# Minibinder variants against tRNA pseudouridine synthase B

The target is tRNA pseudouridine synthase B from Entomoplasmatales.

Target sequence: MNKSGIIILNKPSGLSTNHLIQKIKRKLNIKKIGHAGTLDPLATGVVICLVNGGTKLSDYFLNENKAYEVTMKLFQATDTYDSDGQIIEEQDKFEILKTSVEEVISKFNGLTYDQEPPIYSAIKLDGKKLYEYARENQVVKINKREITINSLTLNDYSNDEISMTVYCSKGTYIRSLVVDIAKELNTIAHVTRLNRIESGNFKLQDALTIDECNNEHIINMFDAMKMADFVIIELAETLNIEHGKKIKLTTESDLVFISNTKKELIACYEREKENTFKCRRGGLNI

Starting binder: MTKEELQEAKEEVATRVVYEFYDGEEENEYYRIRREHGLEAAQKYFADFFKREFDRQLAEVLAAQ

Backbone model:
């Protein structure tokens, strides 16, 4: 089958992202498949599945903001920062006032900060092997990733659980966020439920299960980028584009996609200076 | 390239490789190996991934100089 584009999937819990897309590959007889953003196995929700030529679009979807619903269990920590892992620490329960939870959530709401990846120290546990390699190659430091919590909203609170909705930048680890929030509450926690409700402009309400999905649900590359709110500029003649030459465009956007009159995406161009754009990625129609 | 520039490049590449492990399916594979074959096998899996990707990506950065 030779259609190219994307499918918006609703991943069930317990399945890896790779297993999910391999099931779709077999069901729809797709030649080449990928995805634009791994979900942890326990997680549910939006996965952008990339079909054939659509696999060239991966980075554009990966770089978009995300939204999640998450539930954290207080007073218990696991080695994976979620309930798929083993409990490594427990605390006696104590009262955490709702007003304290609301105050901590307010601190993270709108915050940009440097976040550690989940279980960084645990993978570094065999520091001998990584240390030996790092010493041989003089690598002594792994930097944290800067992330933004665009919005954090309390959904529910009980004795030992907190549920929240998170809007965040690319590269945010919700498992790490939960641990960071718990630290501000002077306790420990881990993720027990995680549901990605948005990936960029693609929302859970438009996502399909494996059973619901068929070949008619492949969104072509032009429509996919339009739905993702990328600027697409149609040109009648694309020879310069196909050769990767710089072009002049009048647009407010610093990143544009070029299509031909048949709504085929040809290339991605980025502003170099003023109205001059250079080719960032060509060959999208090949 | 100065010694300081080389060290910075190594740190940037090492950081990127570690985050690729977490952003990819490799973390899930690490925990599968740990459950089925033990901690030492999982640590070897990470070490092999890190060495392969660090060496490859550092070479690319240095070649671009």

All structures and binding effects described here are computed rather than measured.

Variant 1. Introduced into the starting binder, E25Y is a predicted setback for binding. Glu25, in helix 2, rests against the target's Asn18 and hydrogen-bonds to its backbone. With tyrosine the binder cannot be placed reliably, perhaps because a rigid ring fits poorly where the flexible glutamate sits.

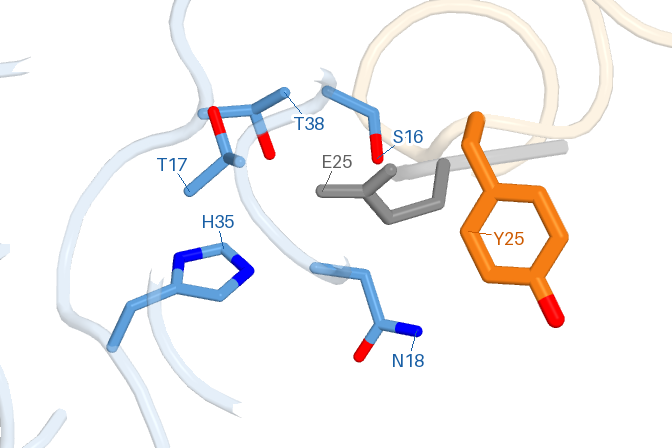
E25Y near target Thr17, Asn18 and Thr38, with the old side chain gray, the new one orange and target residues blue. Only one of the repeated predictions is pictured each time, with dashes for its possible hydrogen bonds; only those that persist from model to model count as bonds in the text.

Variant 2. In our computational screen, K51Q is predicted to leave binding essentially unchanged and is not kept. Lys51, in helix 3, only grazes the target's Tyr133, and glutamine finds no lasting partner, so there is probably little to lose.

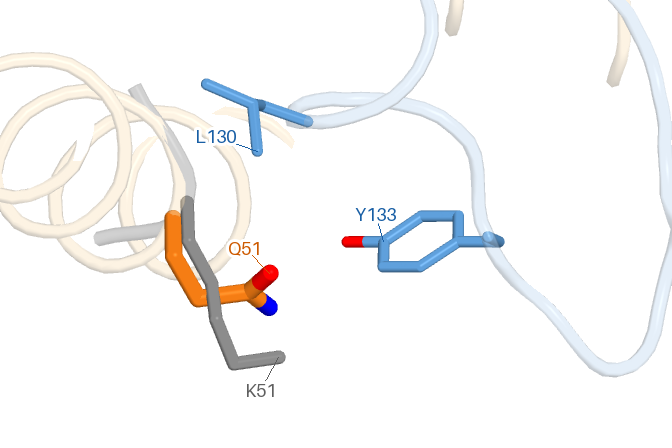
K51Q with target Leu130 and Tyr133.

Variant 3. The D55W variant is predicted to bind the target worse. Neither aspartate nor tryptophan at this helix 3 position stays in contact with the target, so the contacts do not explain the loss.

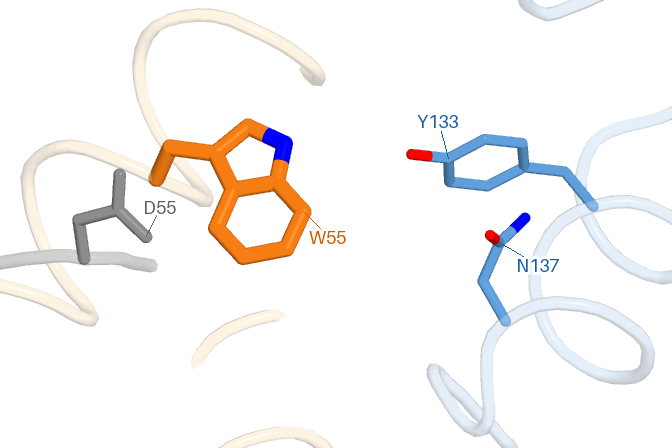
D55W with target Tyr133 and Asn137.

Variant 4. Y22L, D23A and K44Y are evaluated together, and the computed call is strongly unfavorable. In helix 1, Tyr22 lies against a target patch that includes Pro117, Pro118 and Tyr173, while the binder's Asp23 forms a salt bridge with target Arg145 and a hydrogen bond with Tyr173. The binder's Lys44 has no regular partner. No dependable complex emerges. Losing the ring and carboxylate is a plausible cause, but no change is isolated.

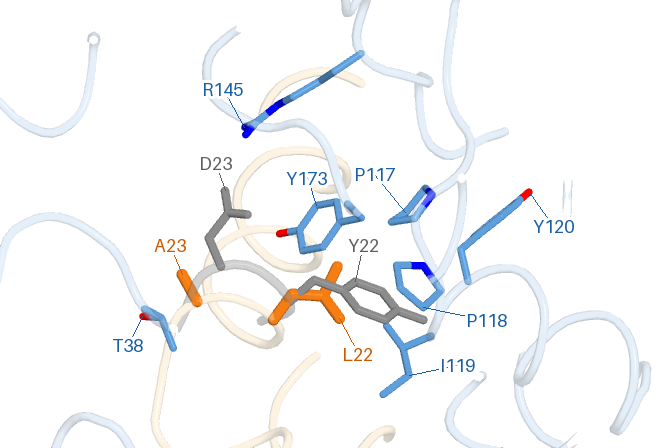
Y22L and D23A with target Thr38, Pro117, Arg145 and Tyr173.

Variant 5. Introduced into this binder, A14G is a predicted setback. Ala14, in helix 1, sits against target Val139, which glycine hardly reaches, and the binder's Glu11 loses contact with target Lys141. The methyl group probably both fills a small space and steadies the helix.

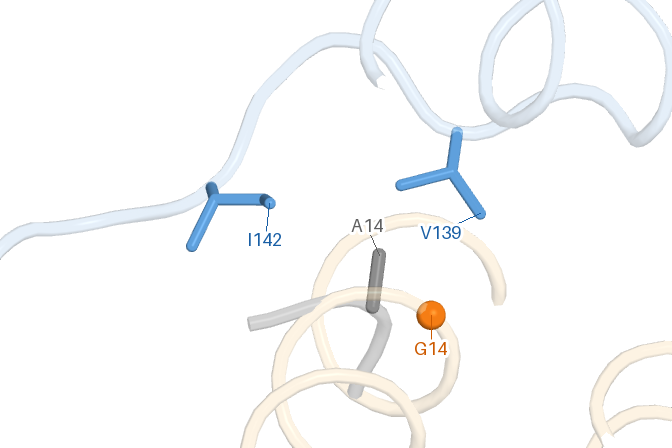
A14G with target Val139 and Ile142.

Variant 6. In our screen, K10Q is predicted to weaken binding greatly. Lys10, in helix 1, only brushes the target's Gln138 and Val139, yet with glutamine the binder's placement becomes uncertain. Such light contacts do not account for so large a loss.

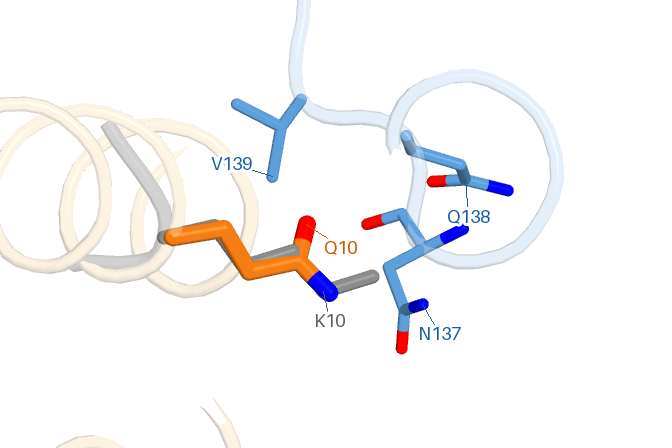
K10Q laid onto the earlier design's pose, with target Gln138 and Val139.

Variant 7. The variant combining Y19D, E25Y and D55E is predicted to bind far worse. Tyr19, in helix 1, hydrogen-bonds to the target backbone at Gln115, Asn143 and Arg145 and lies against Pro117 and Tyr173. Aspartate is probably too short to span this site, and no reliable complex results. The loss cannot be pinned on Y19D, since E25Y is unfavorable alone and D55E is not tested separately.

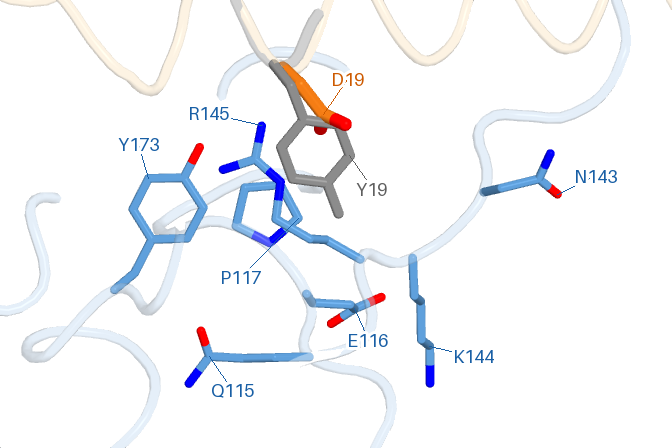
Y19D laid onto the earlier design's pose, with target Gln115, Asn143, Arg145 and Tyr173.

Variant 8. A14F, F50Q and K51V are evaluated together, and the computed call is strongly unfavorable. A bulky ring replaces the methyl beside target Val139, a polar amide replaces the ring on target Leu130, and valine replaces the lysine near target Tyr133. The binder has no clear placement, possibly through crowding and lost hydrophobic contact. The starting binder remains the current lead.

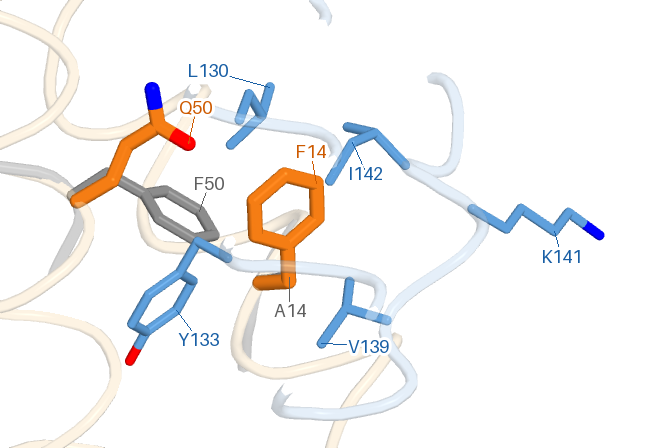
A14F and F50Q laid onto the earlier design's pose, with target Leu130, Tyr133 and Val139.

Variant 9. Introduced into this binder, Y31W is a predicted improvement and gives the new current lead. Tyr31, in helix 2, contacts target Thr80 and Ile119, and tryptophan keeps both while also reaching Asp79. Its broader ring probably covers this surface better. Elsewhere, the binder's Glu27 no longer sits near the like-charged target Asp40, though binder Arg34 loses its salt bridge to target Asp79.

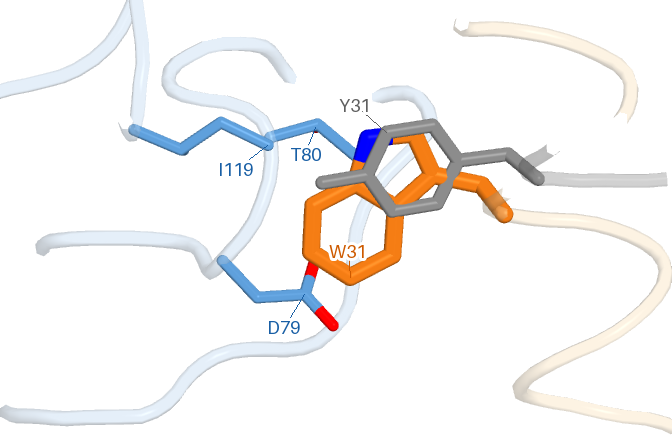
Y31W with target Asp79, Thr80 and Ile119.

Variant 10. In our screen, N28I is predicted to strengthen binding, and it joins Y31W in the current lead. Both side chains at this helix 2 position rest on target Pro41, but isoleucine may better suit the nonpolar proline ring. The binder's Phe46 also recovers a contact with target Leu130.

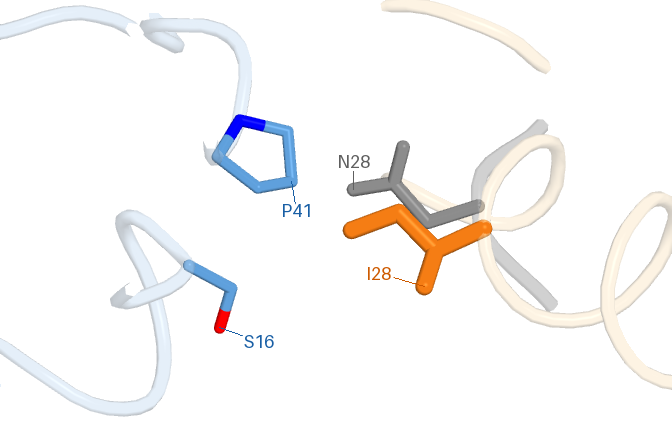
N28I with target Ser16 and Pro41.

Variant 11. The K51Q variant of the current lead is predicted to bind about as well and is not kept. Lys51 now leans on target Tyr133, whereas glutamine meets target Ala134, apparently an even trade.

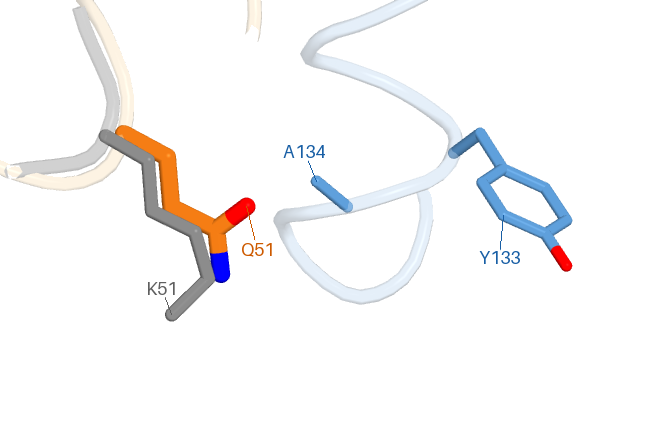
K51Q with target Tyr133 and Ala134.

Variant 12. E11D, Y22A and I28N are evaluated together, and the computed call is favorable. All three enter the current lead, undoing N28I. The shorter Asp11 keeps contact with target Lys141 and adds a hydrogen bond to its backbone. Ala22 retains only Pro117 among the tyrosine's target partners, and Asn28 still meets target Pro41. The binder's Arg34 gains a salt bridge to target Asp126, which binder Leu39 also reaches. A smaller residue at 22 may let the binder settle differently, but no single change can take the credit.

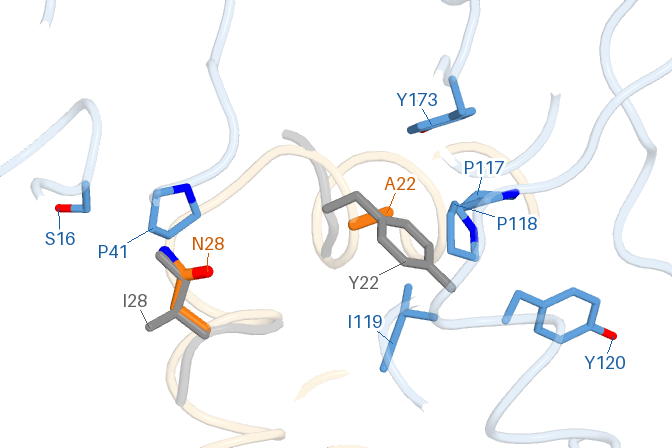
Y22A and I28N with target Pro41, Pro117, Pro118 and Tyr173.

Variant 13. Introduced into the current lead, Q7Y is a large predicted setback. Gln7, early in helix 1, hydrogen-bonds to the backbone of target Val139. Tyrosine leaves the binding mode unresolved, perhaps because its ring cannot reproduce that bond's geometry.

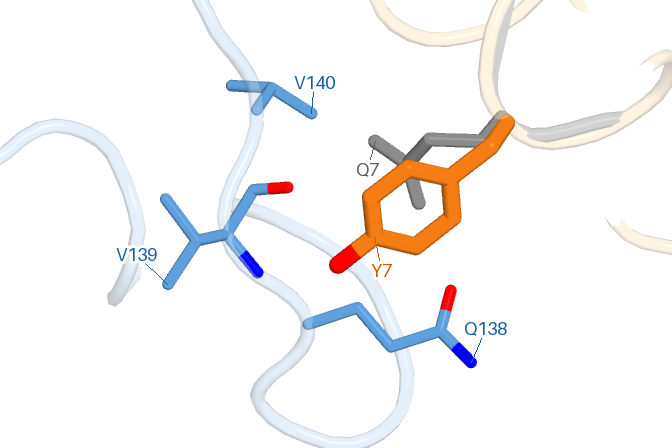
Q7Y laid onto the earlier design's pose, with target Gln138, Val139 and Val140.

Variant 14. In our screen, K10H, A14W and W31T together are predicted to weaken binding greatly. His10 loses the lysine's hydrogen bond to target Gln138, and Thr31 keeps target Thr80 but gives up Asp79, Ile119 and Ala122. Trp14 touches more of the target than alanine does, yet Asp11 loses its bond to target Lys141. Bulk at 14 may displace that loop, although the three effects cannot be separated.

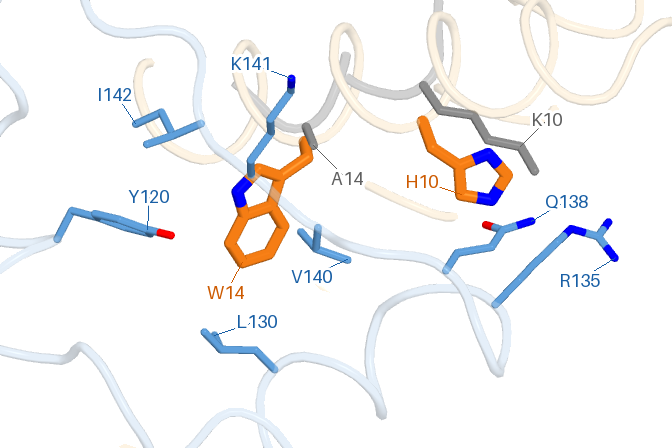
A14W and K10H with target Tyr120, Gln138, Val140 and Lys141.

Variant 15. The A14L variant is predicted to bind worse. In the current lead Ala14 sits against target Val140, whereas leucine only skims Leu130 and Lys141. The binder's Gln7 and Asp11 both lose their hydrogen bonds to the target backbone, suggesting that leucine holds helix 1 away from the loop.

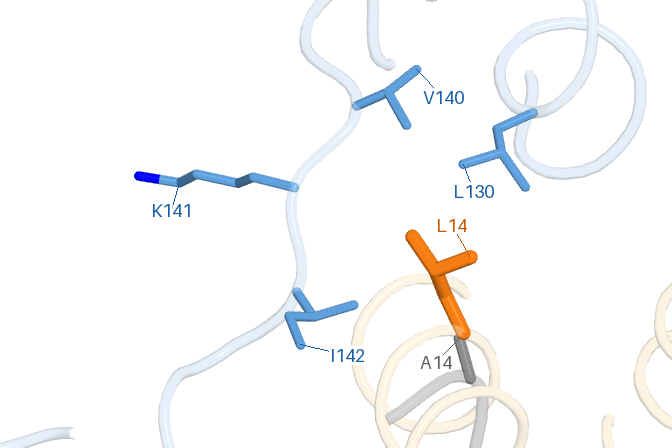
A14L with target Leu130, Val140 and Lys141.

Variant 16. F21M, A22S and F54Q are evaluated together, and the computed call is neutral, so none is kept. Met21 preserves the contact with target Ile119, and Ser22 reaches target Tyr173 as well as Pro117. Gln54 has only glancing contacts where phenylalanine lies on target Val140. Small gains and losses may cancel.

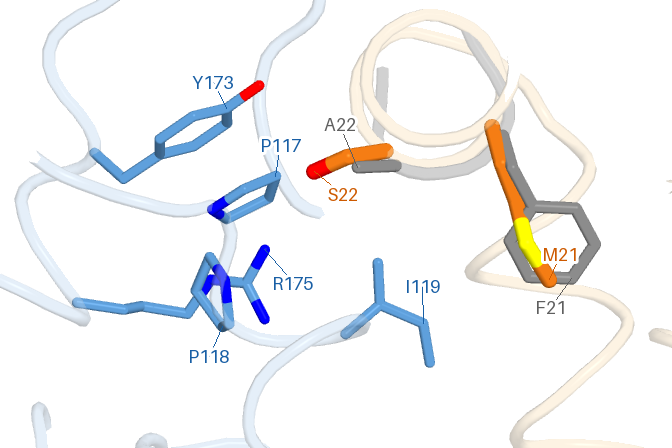
A22S and F21M with target Pro117, Ile119 and Tyr173.

Variant 17. Introduced together, D11S, T15S and Y19D are a predicted setback. Both serines lack their predecessors' hydrogen bonds to the backbone of target Lys141, though Ser15 still bonds to target Asn143. Asp19 forms a salt bridge with target Arg145 but gives up the tyrosine's backbone bonds and its contacts with Pro117 and Tyr173. The new charge pair apparently cannot repay these combined losses.

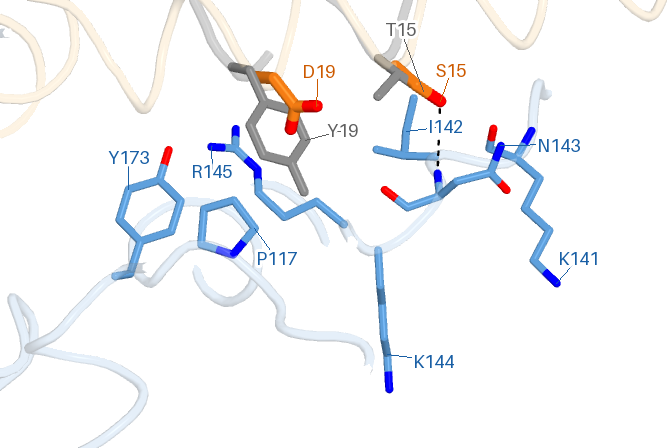
Y19D and T15S with target Lys141, Asn143, Arg145 and Tyr173.

The best design overall is variant 12, which differs from the start by E11D, Y22A and Y31W. It is predicted to bind far better than the start, with a confidently modelled interface.

Final binder: MTKEELQEAKDEVATRVVYEFADGEEENEYWRIRREHGLEAAQKYFADFFKREFDRQLAEVLAAQ

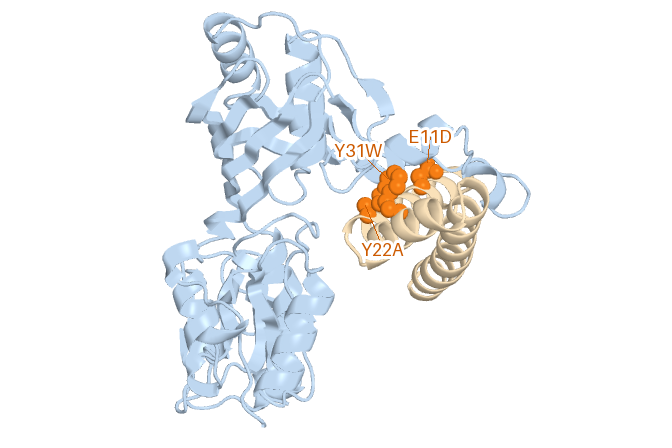
The final complex, with the target pale blue, the binder pale orange and side chains that differ from the start as orange spheres.

The predictions favor a helix 1 that lies close along the target loop from Gln138 to Asn143, hydrogen-bonding through binder Gln7, Lys10, Asp11 and Thr15. Alanine suits position 14 better than either glycine or leucine. The binder's Tyr19 supplies both ring contacts and backbone bonds, and a small residue serves at 22, though both positions are varied only in combinations.

In helix 2, the predictions favor Glu25 at target Asn18 and a large aromatic at 31 over target Asp79, Thr80 and Ile119. Isoleucine at 28 helps as a single change, although the best design has asparagine. Position 51 accepts lysine or glutamine. Changes to avoid are tyrosine at 7 or 25, glutamine at 10, glycine or bulk at 14, and tryptophan at 55.